Variants of a nanobody against shikimate kinase

The target was shikimate kinase: MNGKPMNVILVGYRGTGKSEVGRLLAGKLGLTVVSLDAELVKKAGKAVPEIVAERGWPGFRDLEEEIVRQFAAQQDQVIDCGGGVIEREANFEPLRNAGIVIWLKAKPETIVNRIGGDDQRPSLTGTSSFTDEVVEVLRRRTPLYQRIAHHEIDTDNVMPAKIADEIVDLI

The starting nanobody, numbered sequentially along its chain, was: QLQLVESGGGLVQAGGSMRLSCAASGTIGFYRMGWHRQAPGKQRELVAKIFVRYAKYDDSVKGRFTISRDNTKNTVYLQMNSLKVEDTAVYYCAALDLVQGKKQYWGQGTQVTVSS

Co-folded model of the target and the binder:
């Protein structure tokens, strides 16, 4: 019988407060917070835009898969996944088997208002409109977030501290 | 599937202390572990819960009760100090599977009686 790792895993698009919620939640639960994007950057020695420029999105996703497997095999973490972690089917089982997956969700207008144009990531859709990109990406990704998550938390008009408390009450 | 067996209950004087144990038949990894109690004529209520190292308590027991877990022994404990007559109840160990359908497993219960 295999003992499963005990982690809390946060998924969701950028602008949902995921990083701040993850930090607060880790403090409350006595767990280590891990940002998969930060670990990916550390491993590659380069910022995300540079990685994508050199290797394309497929190359970035390959690195992301490696990082997912590495940290999903550990325990006692709050894992803050990149917004696109659900783009690779190969990441679903490792993450779902590594702990409790919680989707932090928000409406497109909430995300646009929170991050309006201060985005250093390369375009995901090739469109020039930031708002159009958010809507298009969320429409495509929403079913994937729904499929990977064990639980969903709405972040619209709710402060990260309250969201962290809600997650604590949930678990 | 997962079986939970409580022990440590009995009769104790008000102001006294008692420790309950809950042995699980398998790993308690992803489970939220907890203690509930049911006094005569009342509904079963949550007393304390623990996930990894985070513990939360009902207001009526804060500062007096402590929940802890030992994953190497698949055992959960409830240390009860400064006991009051109103703490008299059957105490149940619970395990909630937060991953698989939120199924909850219960022990058989152990009686705690606090005499004045």
């Amino acid at each position: 019988m295999n003992g499963k790792p005990m982690n809390v895993i946060l998924v969701g698009y950028r602008g949902t407060g995921k990083s701040e919620v993850g930090r607060l939640l880790a403090g409350k639960l006595g767990l280590t917070v891990v940002s998969l994007d930060a670990e990916l950057v550390k491993k590659a020695g380069k910022a995300v835009p540079e990685i994508v420029a050199e290797r394309g999105w497929p190359g970035f996703r390959d690195l992301e898969e490696e990082i997912v497997r590495q940290f999903a095999a550990q325990q006692d973490q709050v894992i803050d996944c990149g917004g696109g972690v659900i783009e690779r089917e190969a990441n679903f089982e490792p993450l779902r088997n590594a702990g409790i997956v919680i989707w932090l969700k928000a409406k497109p207008e909430t995300i646009v208002n929170r991050i309006g144009g201060d985005d250093q990531r390369p375009s995901l859709t090739g469109t020039s409109s930031f708002t159009d990109e958010v809507v298009e990406v969320l429409r495509r990704r929403t079913p994937l977030y729904q499929r990977i998550a064990h639980h969903e938390i709405d972040t619209d008009n709710v402060m990260p501290a309250k969201i962290a408390d809600e997650i604590v009450d949930l678990i | 599937q997962l079986q939970l067996v409580e022990s440590g209950g009995g009769l104790v004087q008000a102001g006294g202390s008692m420790r309950l144990s809950c042995a699980a038949s398998g790993t308690i990894g992803f489970y939220r572990m907890g203690w509930h109690r049911q006094a005569p004529g009342k509904q079963r209520e949550l007393v304390a819960k623990i996930f990894v190292r985070y513990a939360k308590y009902d207001d009526s027991v804060k500062g007096r009760f402590t929940i802890s877990r030992d994953n190497t022994k698949n055992t959960v404990y409830l240390q009860m100090n400064s006991l009051k007559v109103e703490d008299t109840a059957v105490y149940y160990c619970a395990a909630l599977d937060l991953v698989q359908g939120k199924k909850q497993y219960w022990g058989q219960g152990t009686q705690v009686t606090v005499s004045s």

All structures and effects described here came from computation, and none was measured by experiment.

The first round made the edit V52I in the binder's CDR2. Taken on its own, it was predicted to favor binding, and the variant became the parent, the design on which further edits were made. Valine had touched only target L31, whereas isoleucine also reached M6, N7 and D76, so the extra carbon probably filled spare room. Binder R53 gained contact with target D76, while binder F30 and F51 lost target P5 and L29, respectively.

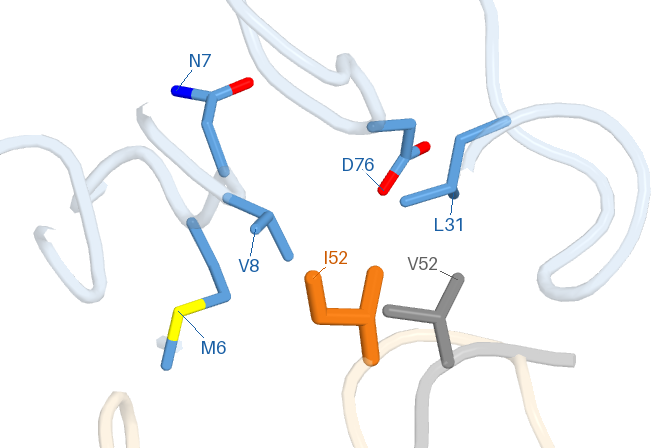
V52I beside target M6, N7, L31 and D76, with the old side chain gray, the new one orange and target residues blue. Here and below, any dashes link polar atoms that lie close in one sampled model; the text follows the consensus of the predictions, so the two can differ.

Incorporating Y54F in CDR2 and V99L in CDR3 was not expected to alter affinity, and the parent stayed. Phenylalanine kept the contacts with target L29 and V168 and added K28, while leucine extended from target H150 to I100. Binder K102, however, lost target H151. The wider nonpolar contact brought no evident net benefit.

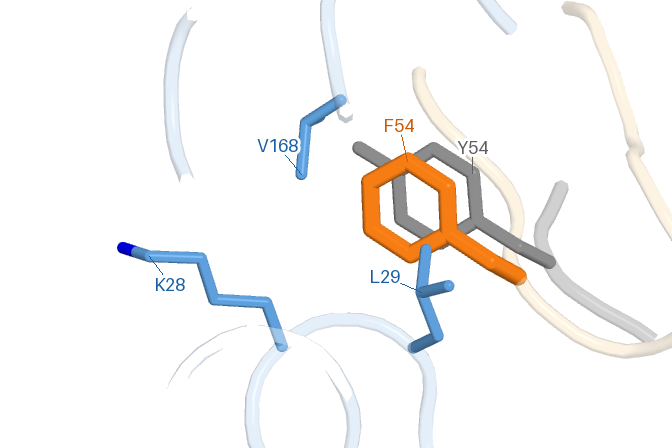
Y54F beside target K28, L29 and V168.

As for F51V in CDR2, it greatly weakened predicted affinity and was dropped. The phenylalanine had rested against target M6, V8, I100 and I171, a hydrophobic patch formed by strand and loop residues. With valine, no reliable bound arrangement emerged, perhaps because so short a side chain could not span the patch.

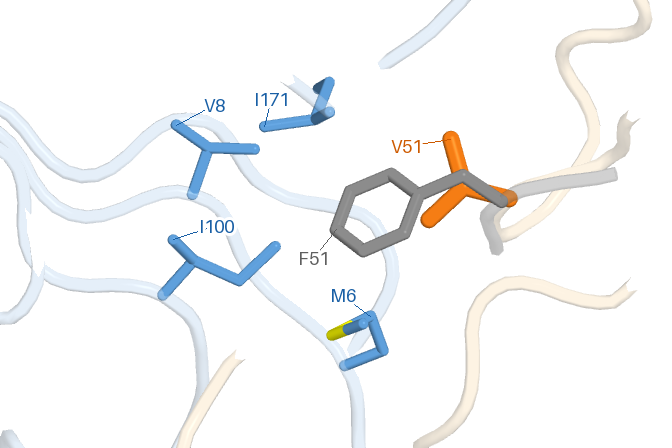
F51V beside target M6, V8, I100 and I171.

Taken alone, F30D in CDR1 appeared binding-neutral in the model and was not kept. Aspartate preserved the contact with target M6 and added K4, although no salt bridge to that lysine was seen. Unlike the ring at binder position 51, this one seemed dispensable.

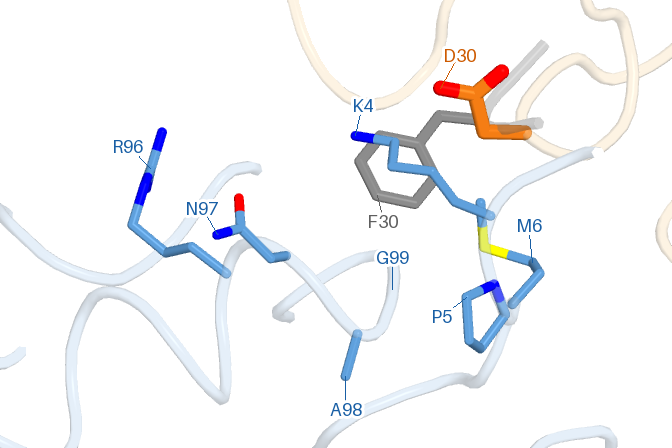
F30D beside target K4, P5, M6, A98 and G99.

Incorporating F51L was predicted to reduce affinity sharply, so the parent stood. The packing against target M6, V8, I100 and I171 gave way to a complex that could not be modelled with confidence. Leucine is hydrophobic and larger than valine, which suggested that the patch needed the reach or flat face of a ring as well as nonpolar character.

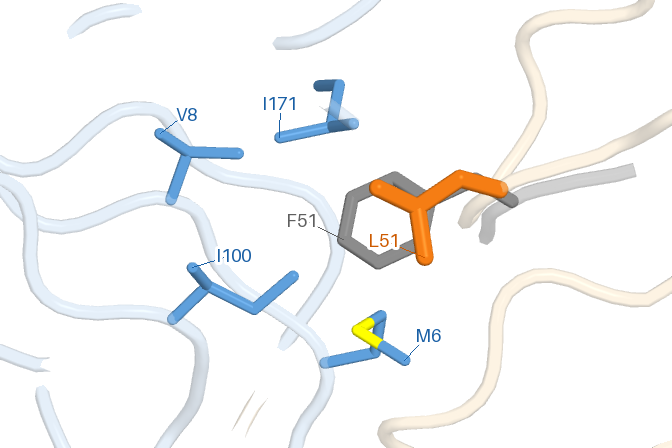
F51L beside target M6, V8, I100 and I171.

In the case of G29Y in CDR1, computed affinity weakened, and the edit was set aside. Glycine had only grazed target M6, whereas tyrosine packed against it. That added contact did not explain the loss, though the loop may have accommodated a bulky residue poorly.

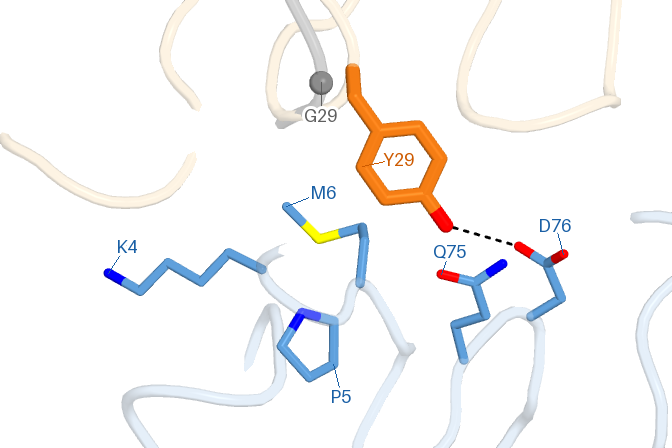
G29Y near target K4, P5, M6 and D76, with the old binder laid onto the new pose.

By itself, K49S in CDR2 appeared neutral for predicted binding and was not carried forward. Lysine had donated a hydrogen bond to the backbone of target I171, while serine made no lasting contact. Binder K56 took up a bond to that backbone, which may have compensated, even though binder R32 stopped packing against target I171 and binder K102 against target H151.

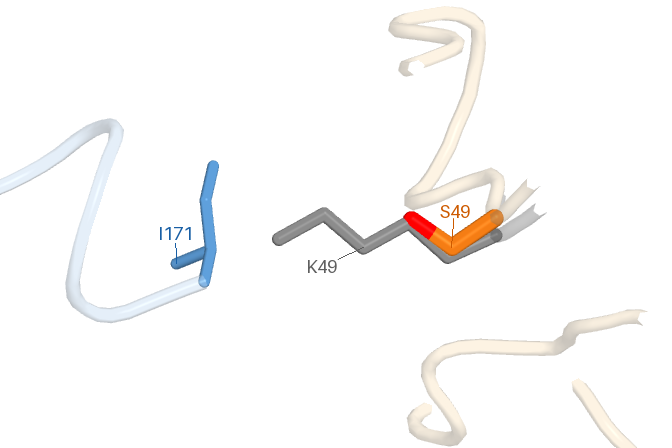
K49S beside target I171.

Incorporating F30N in CDR1 and K102R in CDR3 was expected to boost affinity, and both entered the parent. Asparagine touched target M6 as phenylalanine had. Arginine retained the contact with target H151 and added a hydrogen bond to the backbone of L170, a task suited to its long side chain and multiple donors. That bond was a plausible source of the gain, but neither edit was tested alone.

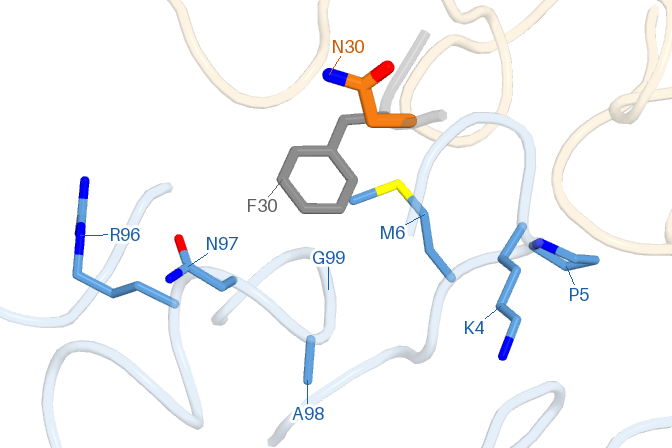
F30N beside target K4, P5, M6, A98 and G99.

With T27K in CDR1 and F51Y in CDR2, predicted affinity weakened, and the parent was retained. Lysine settled against target N2, where threonine had only brushed N2 and G3. Tyrosine kept target I100 and I171 and added M6. Binder Y54 also gained target K28, and binder K56 a salt bridge to target D169. These gains did not account for the result. A hydroxyl in the hydrophobic patch may have been costly, but the lysine could also have been responsible.

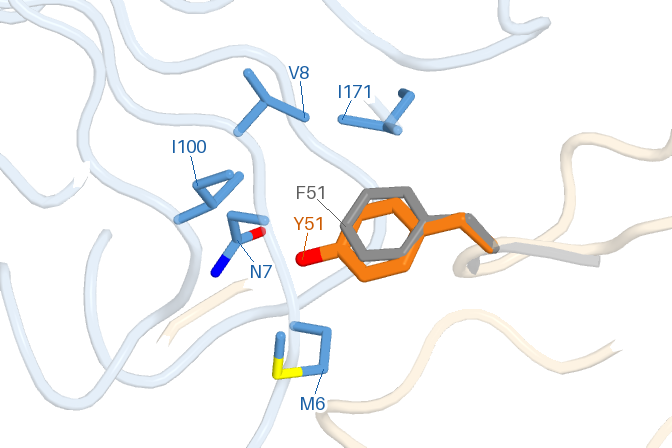
F51Y beside target M6, V8, I100 and I171.

Taken together, N30D and I52D strongly disfavored binding in the model and were discarded. In the parent, both positions had touched target M6, and the isoleucine also N7, L31 and D76, but the variant could not be placed reliably. Since aspartate had earlier been tolerated at binder position 30, suspicion fell on I52D, which would put a negative charge beside the target's nonpolar L31 and acidic D76.

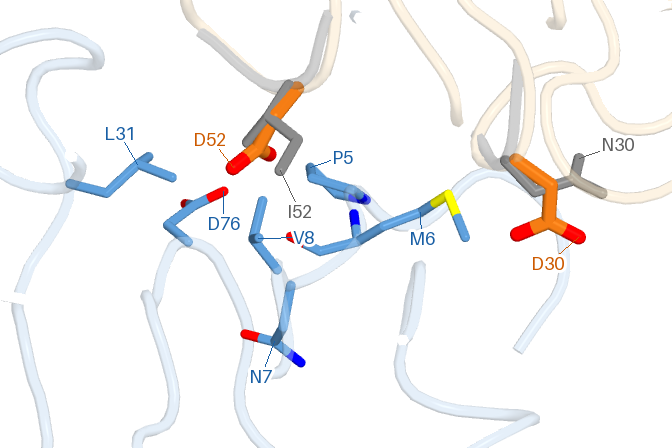
I52D and N30D near target M6, N7, L31 and D76, with the variant laid onto the parent's pose.

Incorporating R32K in CDR1 and I52N in CDR2 was predicted to reduce affinity greatly, and neither was kept. No dependable complex emerged. The arginine had made only glancing contact with target I171 in this parent, whereas the isoleucine had lain against M6, N7, L31 and D76. A polar side chain at binder position 52 was again the likelier cause, although this round did not isolate it.

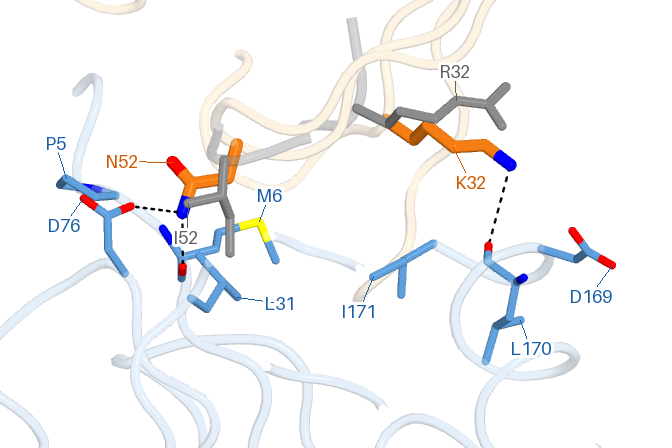
I52N and R32K with target M6, L31, D76 and I171.

As for K49Y, it left computed affinity about where it was, and the parent kept its lysine. Tyrosine made a hydrogen bond to the backbone of target I171, just as lysine had. Together with the serine variant, this suggested that binder position 49 did not require a positive charge.

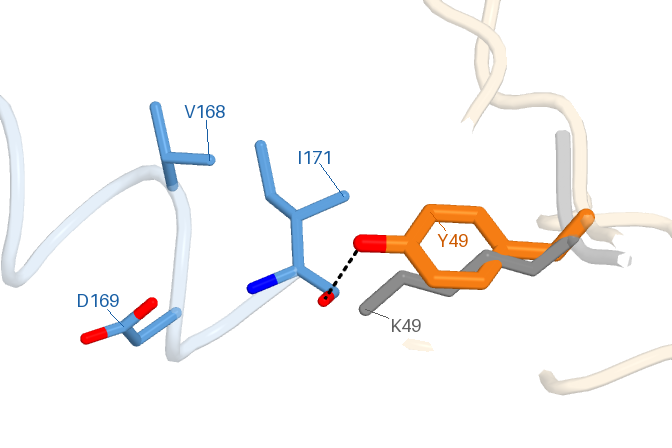
K49Y beside target V168, D169 and I171.

Taken as a pair, G29S and R102F were predicted to favor binding, and both joined the parent. Where glycine had skimmed target M6, serine formed a hydrogen bond to the backbone of K4. Phenylalanine gave up arginine's bond to target L170 and instead laid its nonpolar ring against H151 and L170. Binder N30 gained target K4, and binder K49 gained contact with target I171 and a bond to the D169 backbone, while binder F51 and I52 lost target I100 and N7, respectively. Either edit, or both, could have supplied the benefit.

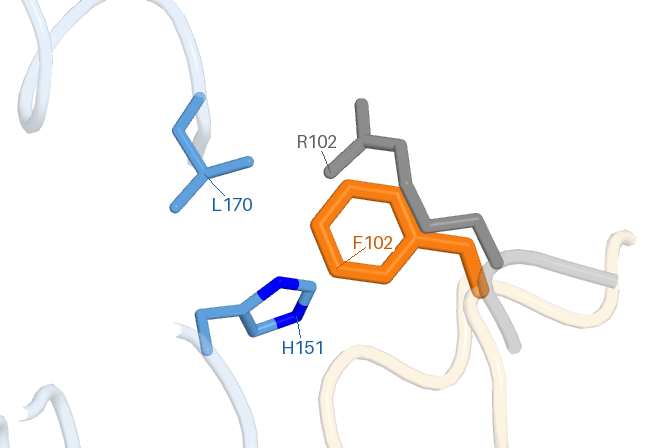
R102F beside target H151 and L170.

Incorporating N30Q in CDR1 and L98N in CDR3 was expected to reduce affinity severely, so the parent stayed. Glutamine only grazed target K4 and M6. Asparagine at binder position 98 kept the backbone hydrogen bond to target H151 but lost leucine's packing against I100 and I171. Binder F51 regained target I100, yet binder R32 lost its bond to target I171, and binder K49 its bond to target D169 and packing against I171. Removing a hydrophobic anchor probably loosened the region, though the glutamine may have contributed.

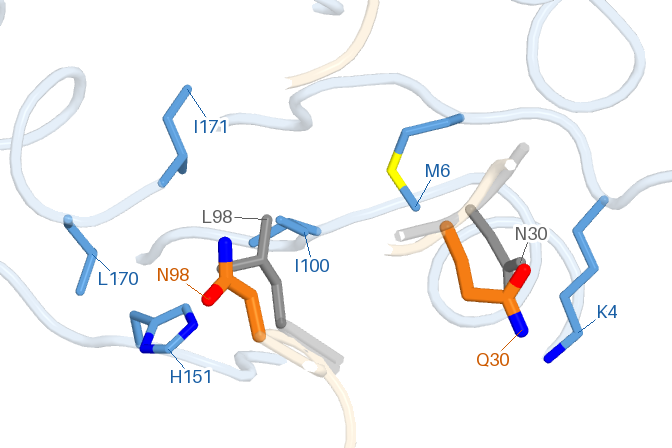
L98N and N30Q with target K4, M6, I100, H151 and I171.

With S29P and R32E, both in CDR1, predicted affinity fell steeply, and the pair was dropped. Serine and arginine had bonded to the backbones of target K4 and I171, respectively, whereas the variant had no trustworthy bound position. Proline cannot donate a hydrogen bond and restricts the loop, and glutamate is a poor partner for backbone oxygens, so either could have done the damage.

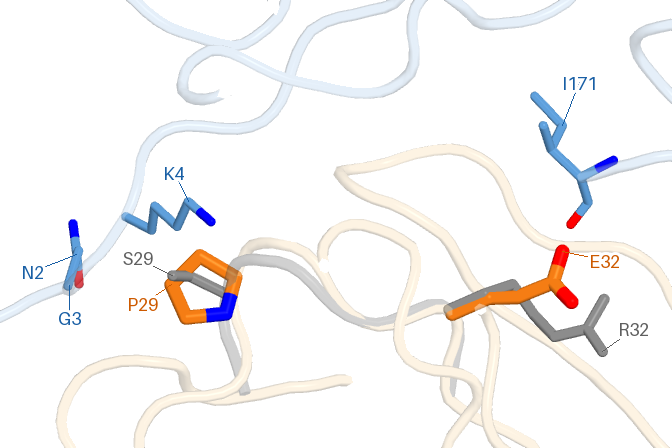
S29P and R32E near target N2, G3, K4 and I171, with the variant laid onto the parent's pose.

Taken on its own, R32T appeared to favor binding in the model and was carried into the parent. Threonine preserved the hydrogen bond to the backbone of target I171 and also packed against that residue, while binder F102 gained target I100. A compact side chain bearing both a hydroxyl and a methyl group seemed to suit this spot better than a long, flexible, charged one.

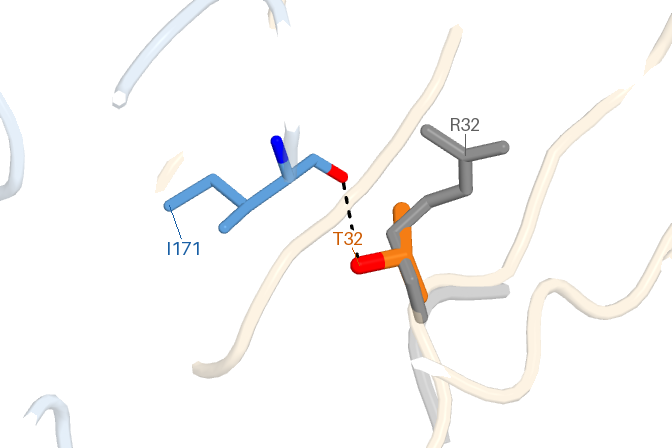
R32T beside target I171.

Incorporating T27R and Y54F was predicted to reduce affinity, and the parent stood. Arginine touched target G3 as threonine had, and phenylalanine kept tyrosine's contacts with K28, L29 and V168. Binder S29, however, lost its bond to the backbone of target K4. Because Y54F had earlier been part of a neutral pair, a disturbance of CDR1 by the arginine seemed the likelier explanation.

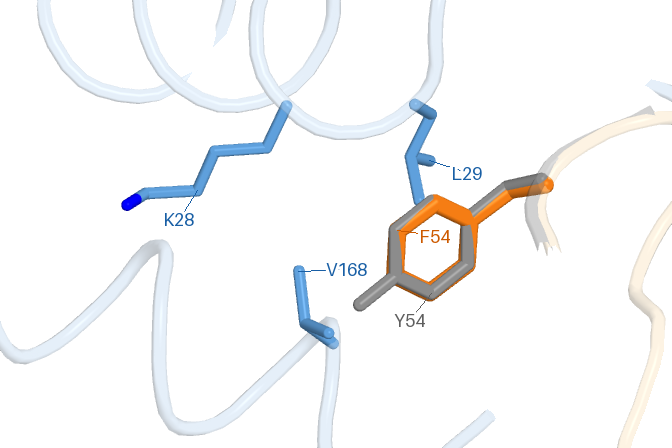
Y54F beside target K28, L29 and V168.

In the case of N30S in CDR1 and L96W in CDR3, computed affinity weakened, and neither edit was kept. Serine only brushed target K4 and M6, where asparagine had packed against K4. Leucine had lightly touched target L170 and I171, but tryptophan found no stable contact, and binder K49 lost its bonds to the backbones of target V168 and D169. The large ring may have displaced its neighbors, although its effect could not be separated from the serine's.

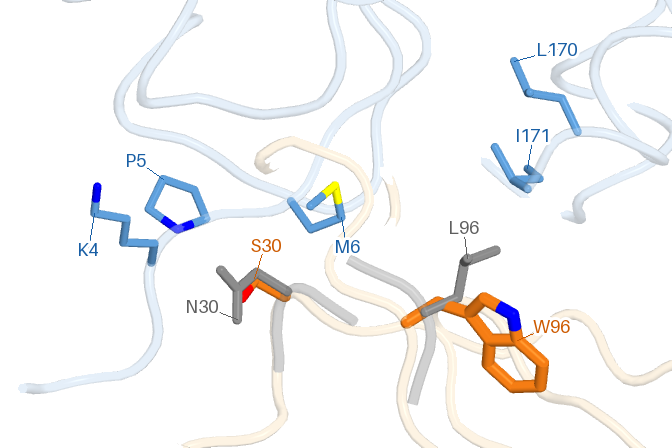
N30S and L96W with target K4, M6, L170 and I171.

The best design of the series was therefore the parent established by R32T. It differed from the start by G29S, F30N, R32T, V52I and K102F, had a confidently modelled interface, and was predicted to bind far better. Its sequence was: QLQLVESGGGLVQAGGSMRLSCAASGTISNYTMGWHRQAPGKQRELVAKIFIRYAKYDDSVKGRFTISRDNTKNTVYLQMNSLKVEDTAVYYCAALDLVQGFKQYWGQGTQVTVSS

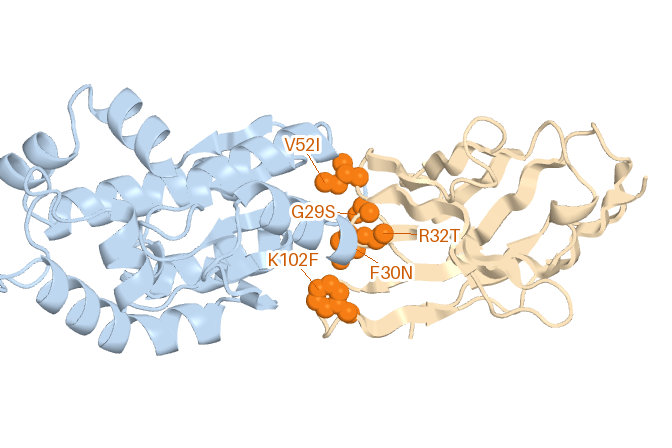
The whole final complex, with the target pale blue, the binder pale orange and the side chains that differ from the start as orange spheres.

Overall, the predictions favored a binder with a hydrophobic center. This meant phenylalanine at position 51 against target M6, V8, L29 and I171, isoleucine at 52 against target M6, L31 and D76, and leucine at 98 against target I100 and I171. Around them, binder Y54 covered the target's helical K28, L29 and V168, while binder V99 and F102 between them covered target I100, H150, H151 and L170.

The favored polar contacts went largely to the target's backbone: small hydroxyl-bearing residues at binder positions 29 and 32 bonded to target K4 and I171, and binder K49 to target V168 and D169. Binder R53 and K56 formed salt bridges with target D76 and D169, though neither was varied. Binder position 49 tolerated substitution, as did 30 to a degree. The predictions argued against smaller aliphatic residues at 51 and tyrosine at 29. On the less certain evidence of paired edits, they also argued against polar residues at 52 or 98, tyrosine at 51, long basic residues at 27, proline at 29, glutamate at 32 and tryptophan at 96.